# Mutating an antibody Fv against a Solimonas DUF4224 protein

The target was a DUF4224 domain-containing protein from Solimonas, with this sequence: MFLTDEEIESLTRKKQHAAQARALDAIGLKYAMRGDGSLVVLHSAVEALLNPDTKRKPKPAIPEPNWDAIR

The starting Fv, with its heavy (H:) and light (L:) chains each numbered sequentially, was: VH: QVQLQESGPGLVKPSETLSVTCTVSGGSVISLYYEWGWIRQPPGKGLEWIGSILGGELTDYNPSLKSRVTISVDTSKNQFSLKLSSVTAADTAVYYCARYPLVWYGGGADEDHDYEEHWGQGTLVTVSS VL: DIQMTQSPSTLSASVGDSVTITCRASQSISSNLAWYQQKPGKAPKLLIYKASNLESGVPSRFSGSGSGTEFTLTISSLQPDDFATYYCQQEHKLPYTFGQGTKLEIK

Folding the sequences together gives this model.
């Protein structure tokens, strides 16, 4: 269901959680942050990114993460 | 509206396993918008975070308890449970379950969800001979 | 573990007063601090998250401030309903440790 820490590092080419989050944001992948600063990424989100034929209605904007609070 | 209700044994003998279950109504225990956690409070004392579970799969545990604790989900009953092994009198506490909102970023459109934190009422578990 | 130290341990005040409770972290937690209110026999109730953000339904007389290692909860115009114990919790690094609590007693 979830990408492993190693898979996220491979996908983003980054080791630091803040850099990983910025990389995921830049490629348009959804992610969440856990309390230890590690990221949660779904395998289905990677698959959906690779299937460009479906667009979803935009949700109202969510404020950007506080990048300085990410470890 | 989501509601959380703990149920537990009331009394557990030393060296045995303490088990508490949180029944969730008004929402799914495997929802990816929430982490599900356990917190305890010895009578008259402060609060201790025990651990959490996300999506029935990803767990985090307090390192001080990690060797003795397991958090798991029963999807069919919409419940999540705490098991704490090898208990002593120091494990006597009110045990609370809680739902924490998980914030998702990126990816364009997303579903609205409730961003409020919710707690159960707590259940006392006493460890005594 | 990040240790959270609250002061004072007990605070007495009158209805209408403004009071301040302090929480100190043993290392920087950025702004990753929550404040909880707990009344006897009840579960804790989240008041403030990320140091300064009011949880839904919490009266605006509650406010939080701080970053790094020092944080404050301020209750202006104290009401009888505010008689409770208050806890801070850091949410920066596992385990998410709580302060020891501050009991607010109304004179």
């Amino acid at each position: 269901m979830f990408l492993t820490d190693e898979e996220i590092e491979s996908l983003t080419r980054k080791k630091q959680h803040a850099a990983q989050a910025r990389a995921l944001d830049a490629i348009g992948l959804k992610y969440a942050m856990r309390g230890d600063g590690s990221l949660v990424v779904l395998h289905s989100a990677v698959e959906a990114l690779l299937n460009p034929d479906t667009k979803r209605k935009p949700k109202p904007a969510i404020p950007e993460p506080n990048w300085d609070a990410i470890r | 509206q989501v509601q959380l209700q703990e149920s537990g044994p009331g009394l557990v003998k030393p060296s045995e396993t303490l088990s508490v279950t949180c029944t969730v109504s008004g929402g799914s225990v495997i929802s990816l918008y929430y982490e599900w956690g356990w917190i305890r409070q010895p009578p008259g004392k402060g609060l201790e975070w025990i651990g959490s579970i996300l999506g029935g799969e990803l767990t985090d545990y307090n390192p001080s308890l990690k060797s003795r604790v397991t958090i798991s989900v029963d999807t069919s009953k919409n419940q999540f449970s705490l098991k704490l092994s090898s208990v002593t009198a120091a494990d006597t506490a009110v045990y609370y379950c809680a739902r924490y909102p998980l914030v998702w970023y990126g990816g364009g459109a997303d579903e609205d969800h409730d961003y409020e934190e919710h707690w159960g009422q707590g259940t006392l578990v006493t460890v005594s001979s | 573990d990040i240790q959270m130290t609250q002061s004072p341990s007990t605070l007495s005040a009158s209805v209408g007063d403004s009071v301040t409770i302090t929480c100190r972290a043993s290392q920087s937690i950025s702004s990753n601090l929550a404040w909880y209110q707990q009344k006897p026999g009840k579960a804790p109730k989240l008041l403030i998250y990320k140091a300064s953000n009011l949880e839904s339904g919490v009266p605006s007389r509650f406010s939080g401030s701080g970053s790094g290692t020092e944080f404050t909860l301020t209750i202006s115009s104290l009401q009888p309903d505010d008689f409770a114990t208050y806890y801070c919790q850091q949410e920066h690094k596992l385990p998410y440790t709580f302060g020891q609590g501050t009991k607010l007693e109304i004179k």

All structures and binding outcomes described here were predicted by computation, and none came from an experiment.

## H:Trp104Ser/H:His113Tyr

H:Trp104, in CDR-H3, packed against the target's Lys30, Tyr31, Ala32, Val40 and Leu42 (target residues carry no prefix). H:His113 made no stable contact. The H:Trp104Ser/H:His113Tyr variant was predicted to engage the target far less strongly than the starting sequence did.

No reliable binding pose emerged. Replacing a broad indole ring with a small polar side chain probably left a hydrophobic patch uncovered, although an effect of H:His113Tyr could not be excluded. The starting sequence remained the parent.

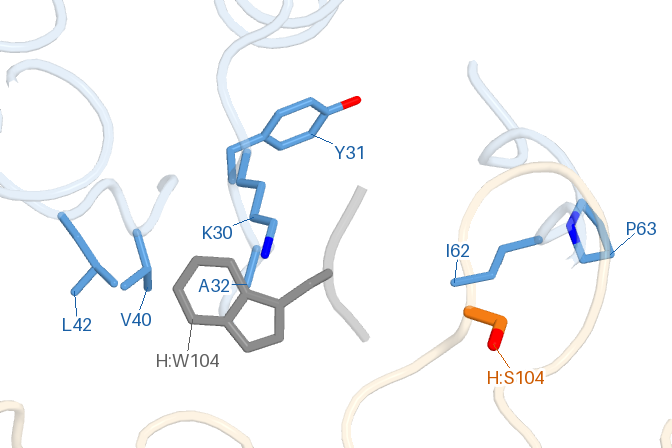
H:Trp104Ser is overlaid on the earlier pose near Lys30, Tyr31, Ala32, Val40 and Leu42, with the old side chain gray, the new one orange and target residues blue. In every panel, a dashed line is a polar contact in that particular model; the text counts only contacts that most of the models share.

## H:Gly108Pro

H:Gly108, further along CDR-H3, had no steady contact with the target. In this binder, H:Gly108Pro boosted predicted binding.

The proline packed on Arg56, and its backbone formed a hydrogen bond to Lys30. Neighboring H:Ala109 gained contact with Lys57, while L:Tyr96 lost a hydrogen bond to Gly35. Proline restricts backbone rotation, so it may have held this glycine-rich loop in a shape suited to the target. This variant became the parent sequence.

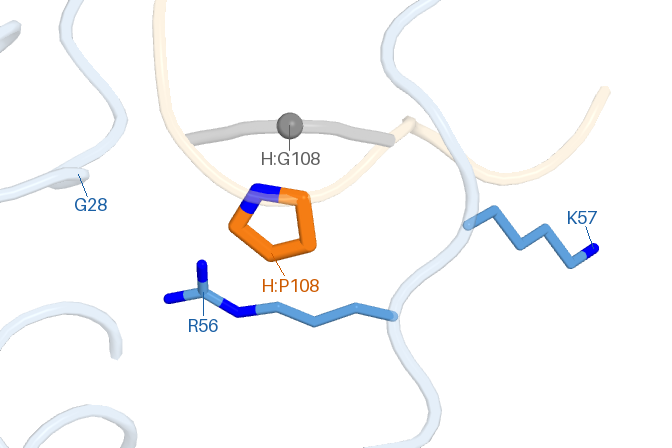
H:Gly108Pro is shown with Gly28, Arg56 and Lys57.

## H:Trp104Phe

The indole of H:Trp104 still spanned Lys30, Tyr31, Ala32, Val40 and Leu42. As a variant of the parent sequence, H:Trp104Phe was a weaker predicted binder.

Phenylalanine kept most of this packing but did not reach Val40. H:Leu58 also lost Val40, H:Glu57 lost Phe2, and the hydrogen bond from H:Pro108 disappeared. The patch apparently needed tryptophan's size as well as its aromatic character, and tryptophan was retained.

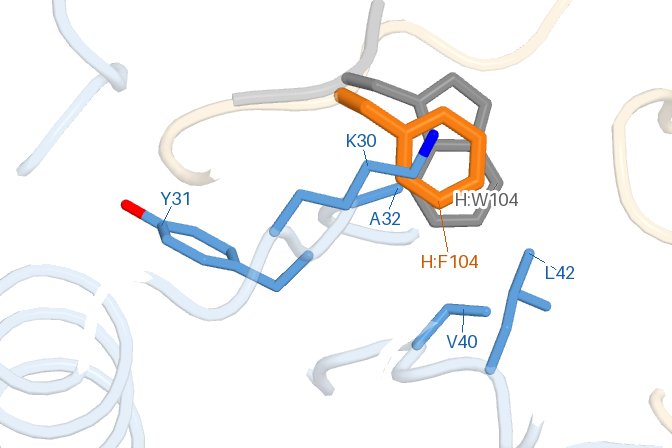
H:Trp104Phe is shown with Lys30, Tyr31, Ala32, Val40 and Leu42.

## H:Gly106Ser/L:Leu94Val

H:Gly106 only brushed Asp25, Leu29, Lys30, Tyr31 and Lys59, while L:Leu94, in CDR-L3, packed on Gly35. Introduced together, H:Gly106Ser/L:Leu94Val gave an improved predicted affinity.

The serine hydrogen-bonded to Asp25, in a target helix, and packed on Tyr31. The valine kept the Gly35 packing and added a backbone-to-backbone hydrogen bond with that residue. A small hydroxyl is a good partner for a carboxylate, and the shorter valine may have let the backbones approach. Either mutation could have supplied the gain, and both were carried forward.

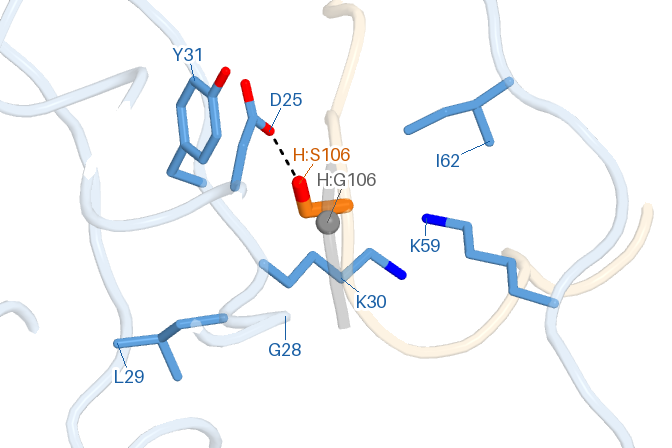
H:Gly106Ser is shown with Asp25, Gly28, Leu29, Lys30, Tyr31 and Lys59.

## H:Glu57Met/H:Leu58Gln

In CDR-H2, H:Glu57 packed on Phe2, and H:Leu58 on both Phe2 and Val40. The H:Glu57Met/H:Leu58Gln variant engaged the target far less strongly in the model than the parent sequence did.

The complex could not be modelled with confidence. A polar amide is a poor substitute for leucine between two hydrophobic side chains, which made H:Leu58Gln the likelier cause, though it was not tested alone. Neither mutation was kept.

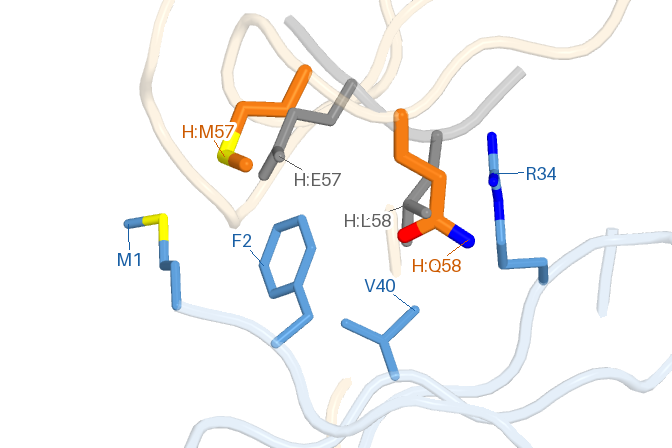
H:Glu57Met and H:Leu58Gln are shown with Met1, Phe2, Arg34 and Val40.

## H:Gly55Ser/H:Tyr105Phe

H:Gly55, in CDR-H2, grazed Met1 and Phe2. H:Tyr105, in CDR-H3, formed a backbone-to-backbone hydrogen bond with Tyr31 and packed on Tyr31 and Pro65. In this binder, H:Gly55Ser/H:Tyr105Phe reduced predicted binding.

The serine packed on Phe2, and the phenylalanine kept both interactions with Tyr31 but lost Pro65. L:Val94 also lost its hold on Gly35. The missing tyrosine hydroxyl may have mattered, or CDR-H2 may have needed glycine's backbone freedom. The parent sequence was unchanged.

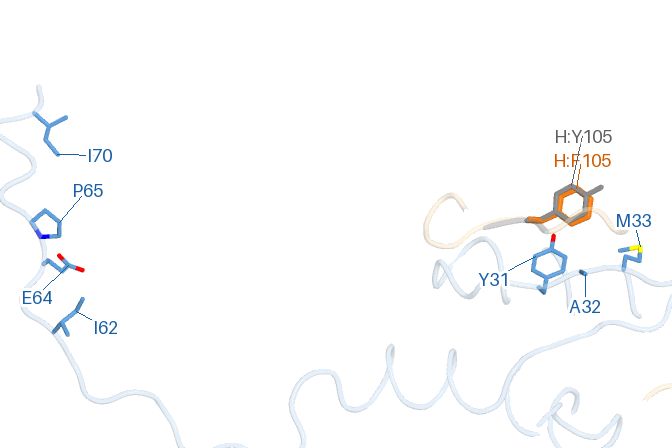
H:Tyr105Phe is shown with Tyr31, Ala32, Met33 and Pro65.

## H:Thr59Arg/L:Tyr96Phe

The backbone of H:Thr59, in CDR-H2, hydrogen-bonded to Arg34, and L:Tyr96, in CDR-L3, packed on Gly35. The H:Thr59Arg/L:Tyr96Phe variant was a weaker predicted binder than the parent sequence.

The pose shifted, and the new arginine made no steady contact. The phenylalanine packed on Gly35 and Asp36, but L:Val94 let go of Gly35. A positive charge close to Arg34 may have been repelled, although loss of the tyrosine hydroxyl could also have contributed. Both mutations were discarded.

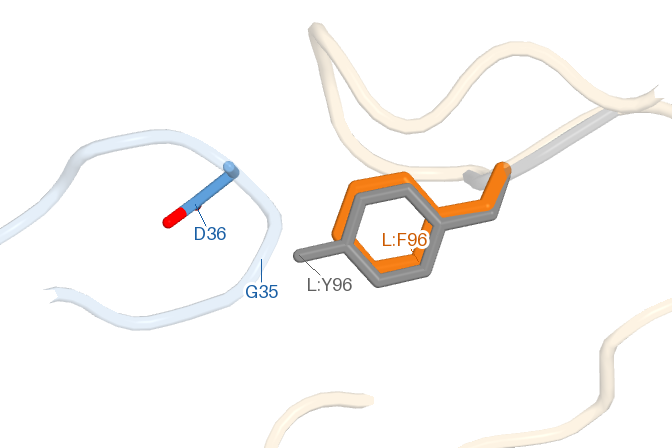
L:Tyr96Phe is shown with Gly35 and Asp36, with the old binder overlaid on the new pose.

## H:Leu54Val/L:His92Lys

H:Leu54, in CDR-H2, packed on Val40 in a target strand, while L:His92, in CDR-L3, lay in marginal contact with Gly35. Introducing H:Leu54Val/L:His92Lys severely compromised the predicted affinity.

The valine no longer packed on Val40 and only skimmed Phe2 and Arg34. The lysine stayed at the fringe of Gly35, and L:Val94 lost its hydrogen bond there. Valine, one carbon shorter than leucine, probably left a gap, but the added charge may have shared the blame. The pair was not adopted.

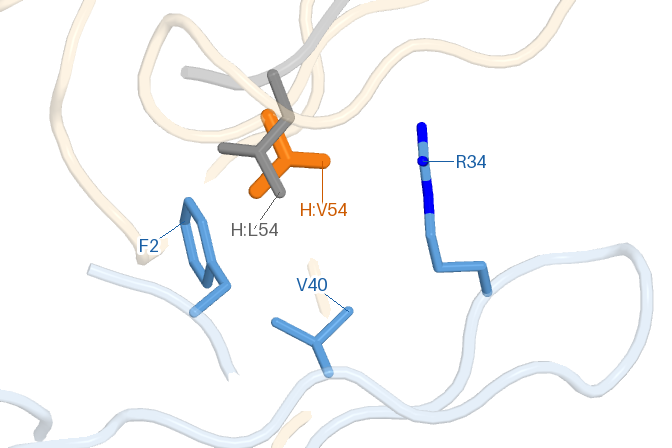
H:Leu54Val is shown with Phe2, Arg34 and Val40.

## L:Lys50Asp

L:Lys50, in CDR-L2, made only glancing contact with Ile70, near the target's C terminus. The L:Lys50Asp variant was predicted to engage the target much less strongly than the parent sequence did.

The aspartate found no stable partner, and the pose moved. So slight an original contact did not explain so large a loss. Charge reversal near a tail bearing Glu64 and Asp68 was one possible cause. Lysine was retained.

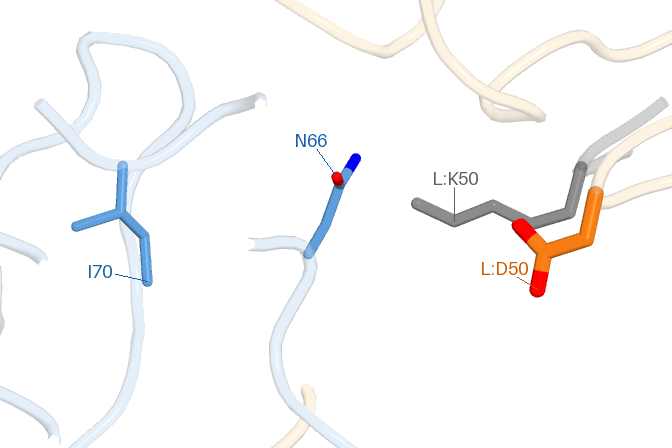
L:Lys50Asp is shown with Asn66 and Ile70.

## H:Leu32Ile/L:Glu91Gln

H:Leu32, in CDR-H1, packed on Met1, Phe2 and Leu42. L:Glu91, in CDR-L3, packed against Arg71 and formed a salt bridge with it. In this binder, H:Leu32Ile/L:Glu91Gln increased predicted binding.

The isoleucine kept Phe2 and Leu42 but not Met1, and the glutamine made no steady contact. Elsewhere, L:Ser30 gained packing on Asp68. These changes did not readily explain the gain, nor show which mutation produced it. A salt bridge to the target's terminal residue may simply have been worth little, since ion pairs must pay for shedding water. This variant became the parent sequence.

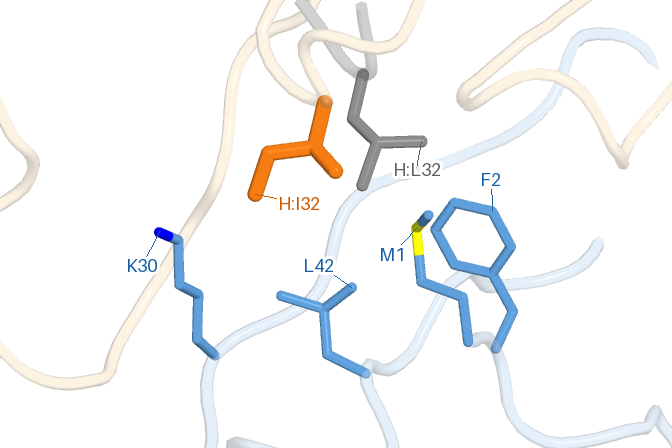
H:Leu32Ile is shown with Met1, Phe2, Lys30 and Leu42.

## H:Leu102Trp

H:Leu102, in CDR-H3, packed on Ala32 in a target strand. As a variant of the parent sequence, H:Leu102Trp was a far weaker predicted binder.

Tryptophan touched Met33 as well as Ala32, but H:Ile32 lost Phe2 and H:Leu54 lost Val40. The bulky ring probably propped the surfaces apart, gaining a local contact at the expense of hydrophobic packing elsewhere. Leucine stayed.

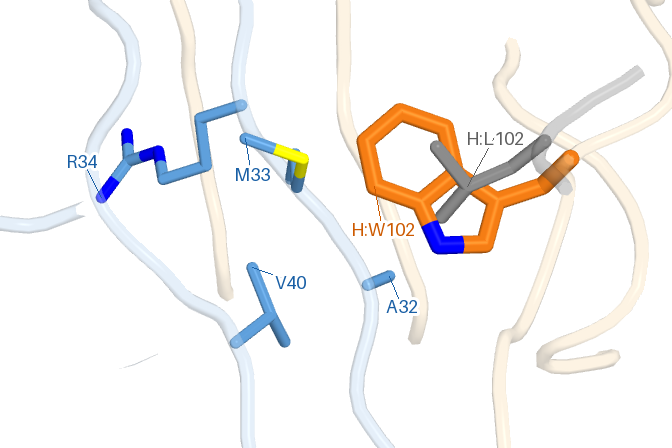
H:Leu102Trp is shown with Ala32, Met33, Arg34 and Val40.

## H:Tyr105Val

In the current parent sequence, H:Tyr105 packed on Tyr31, Met33 and Pro65, and its backbone was hydrogen-bonded to that of Tyr31. Introduced into the binder, H:Tyr105Val gave a lower predicted affinity.

Valine preserved the hydrogen bond and the Tyr31 packing, but exchanged Met33 and Pro65 for Trp67. The backbone interaction thus tolerated a different side chain, whereas the wider packing seemed to need tyrosine's reach, consistent with the earlier phenylalanine variant. The mutation was dropped.

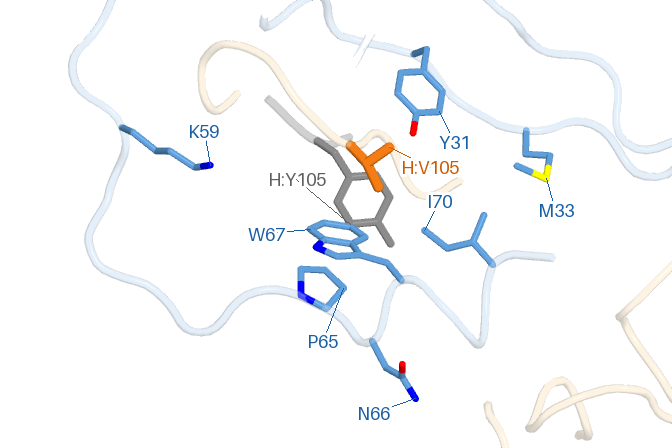
H:Tyr105Val is shown with Tyr31, Met33, Pro65 and Trp67.

## H:Leu54Trp

H:Leu54 still rested against Val40. The H:Leu54Trp variant was computed to engage the target far less strongly than the parent sequence did.

Tryptophan packed on Ala32, Arg34 and Val40, but the pose shifted, separating H:Ile32 from Phe2 and H:Leu102 from Ala32. Together with the valine variant, this suggested a space that leucine filled closely, with little tolerance for a smaller or larger residue. Leucine was kept.

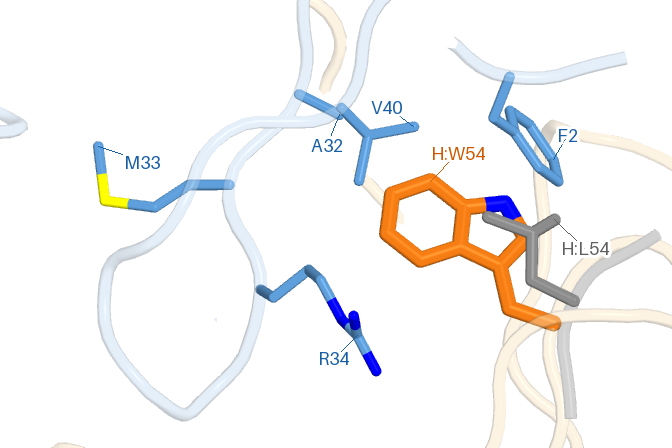
H:Leu54Trp is shown with Phe2, Ala32, Met33, Arg34 and Val40.

## H:Tyr100Lys

H:Tyr100, near the base of CDR-H3, had no persistent contact with the target. In this binder, H:Tyr100Lys boosted predicted binding.

Lysine made no such contact either. H:Asp60 no longer lay close to the like-charged Asp36, and L:Ser30 lost its hydrogen bond and packing with Asp68. The contacts offered no clear explanation, so the effect was probably indirect, perhaps through loop shape or overall charge. This variant became the parent sequence.

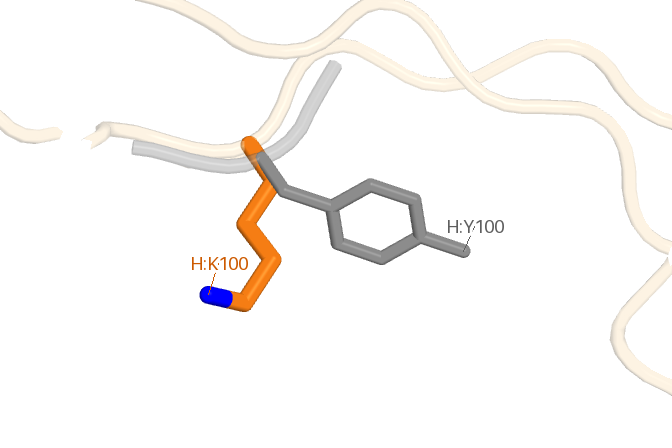
H:Tyr100Lys is shown with no target residue near enough to be drawn.

## H:Leu58Arg/H:Tyr105Met

H:Leu58 packed on Phe2 and Val40, while H:Tyr105 packed on Tyr31 and Met33 and maintained its backbone hydrogen bond. The H:Leu58Arg/H:Tyr105Met variant was a much weaker predicted binder than the parent sequence.

The pose shifted. Arginine kept Phe2 and hydrogen-bonded to the Leu3 backbone, but lost Val40 and brought its charge near Arg34. Methionine kept both Tyr31 interactions but lost Met33. Charge repulsion and reduced packing may both have contributed, and neither mutation was carried forward.

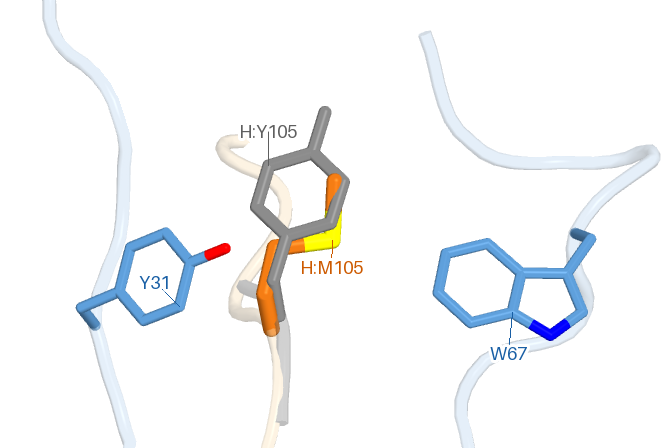
H:Tyr105Met is shown with Tyr31 and Trp67, with the old binder overlaid on the new pose.

## L:Tyr96Leu

By this stage, L:Tyr96 only grazed Gly35. Introduced into the binder, L:Tyr96Leu compromised the predicted affinity.

Leucine made no steady contact. H:Gly107 gained a backbone hydrogen bond with Gly28, but H:Asp60 again lay close to Asp36. Position 96 usually sits where the heavy and light chains meet, so tyrosine may have helped support the neighboring loops, a role that phenylalanine might also have filled imperfectly. Tyrosine was retained.

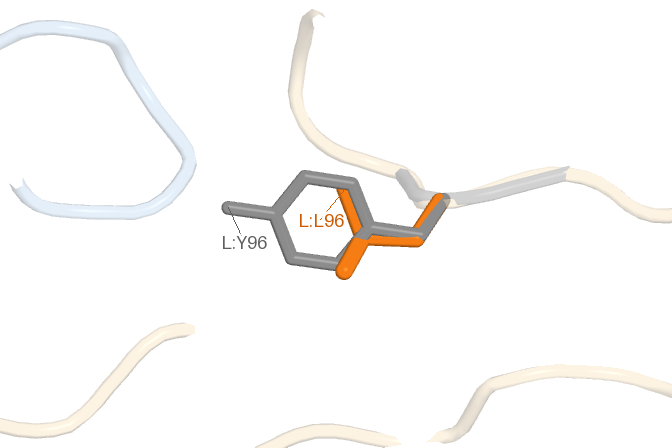
L:Tyr96Leu is shown with the old binder overlaid on the new pose and no target residue within drawing range.

## The final design

The best design carried H:Leu32Ile/H:Tyr100Lys/H:Gly106Ser/H:Gly108Pro/L:Glu91Gln/L:Leu94Val. It had a confidently modelled interface and was predicted to bind far better than the starting Fv.

Its sequence was: VH: QVQLQESGPGLVKPSETLSVTCTVSGGSVISIYYEWGWIRQPPGKGLEWIGSILGGELTDYNPSLKSRVTISVDTSKNQFSLKLSSVTAADTAVYYCARKPLVWYSGPADEDHDYEEHWGQGTLVTVSS VL: DIQMTQSPSTLSASVGDSVTITCRASQSISSNLAWYQQKPGKAPKLLIYKASNLESGVPSRFSGSGSGTEFTLTISSLQPDDFATYYCQQQHKVPYTFGQGTKLEIK

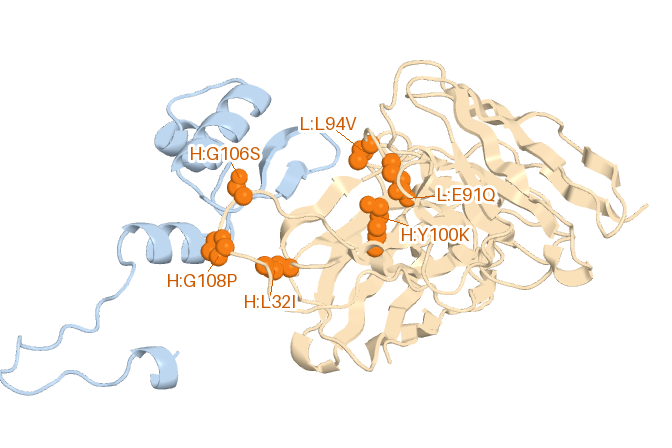
The final complex is shown with the target pale blue, the binder pale orange and the side chains that differ from the start as orange spheres.

## What the predictions favored for this target

The predictions favored close-fitting hydrophobic cover of Phe2, Ala32, Val40 and Leu42. This meant a large tryptophan at H:104, leucines at H:54, H:58 and H:102, and isoleucine at H:32, with H:Glu57 also resting on Phe2. Tyrosine was preferred at H:105, where it lay on Tyr31 and Met33.

Around this core, the favored design made backbone hydrogen bonds through H:Tyr105 to Tyr31, H:Thr59 to Arg34 and L:Val94 to Gly35. H:Asp60 and H:Asp110 supplied acidic partners for Arg34 and Lys30, H:Tyr33 hydrogen-bonded to Lys30, and a small serine at H:106 reached Asp25. Proline at H:108 and lysine at H:100 each helped, probably in part through the loop itself, while the salt bridge to Arg71 was dispensable.

The predictions disfavored shrinking H:Trp104, forcing tryptophan into H:54 or H:102, and replacing H:Tyr105, L:Lys50 or L:Tyr96 with the residues tried. Evidence from paired mutations also argued against a shorter residue at H:54, a polar one at H:58, and positive charge beside Arg34. Extra contacts at a mutated position were of little value when they displaced the packing around it.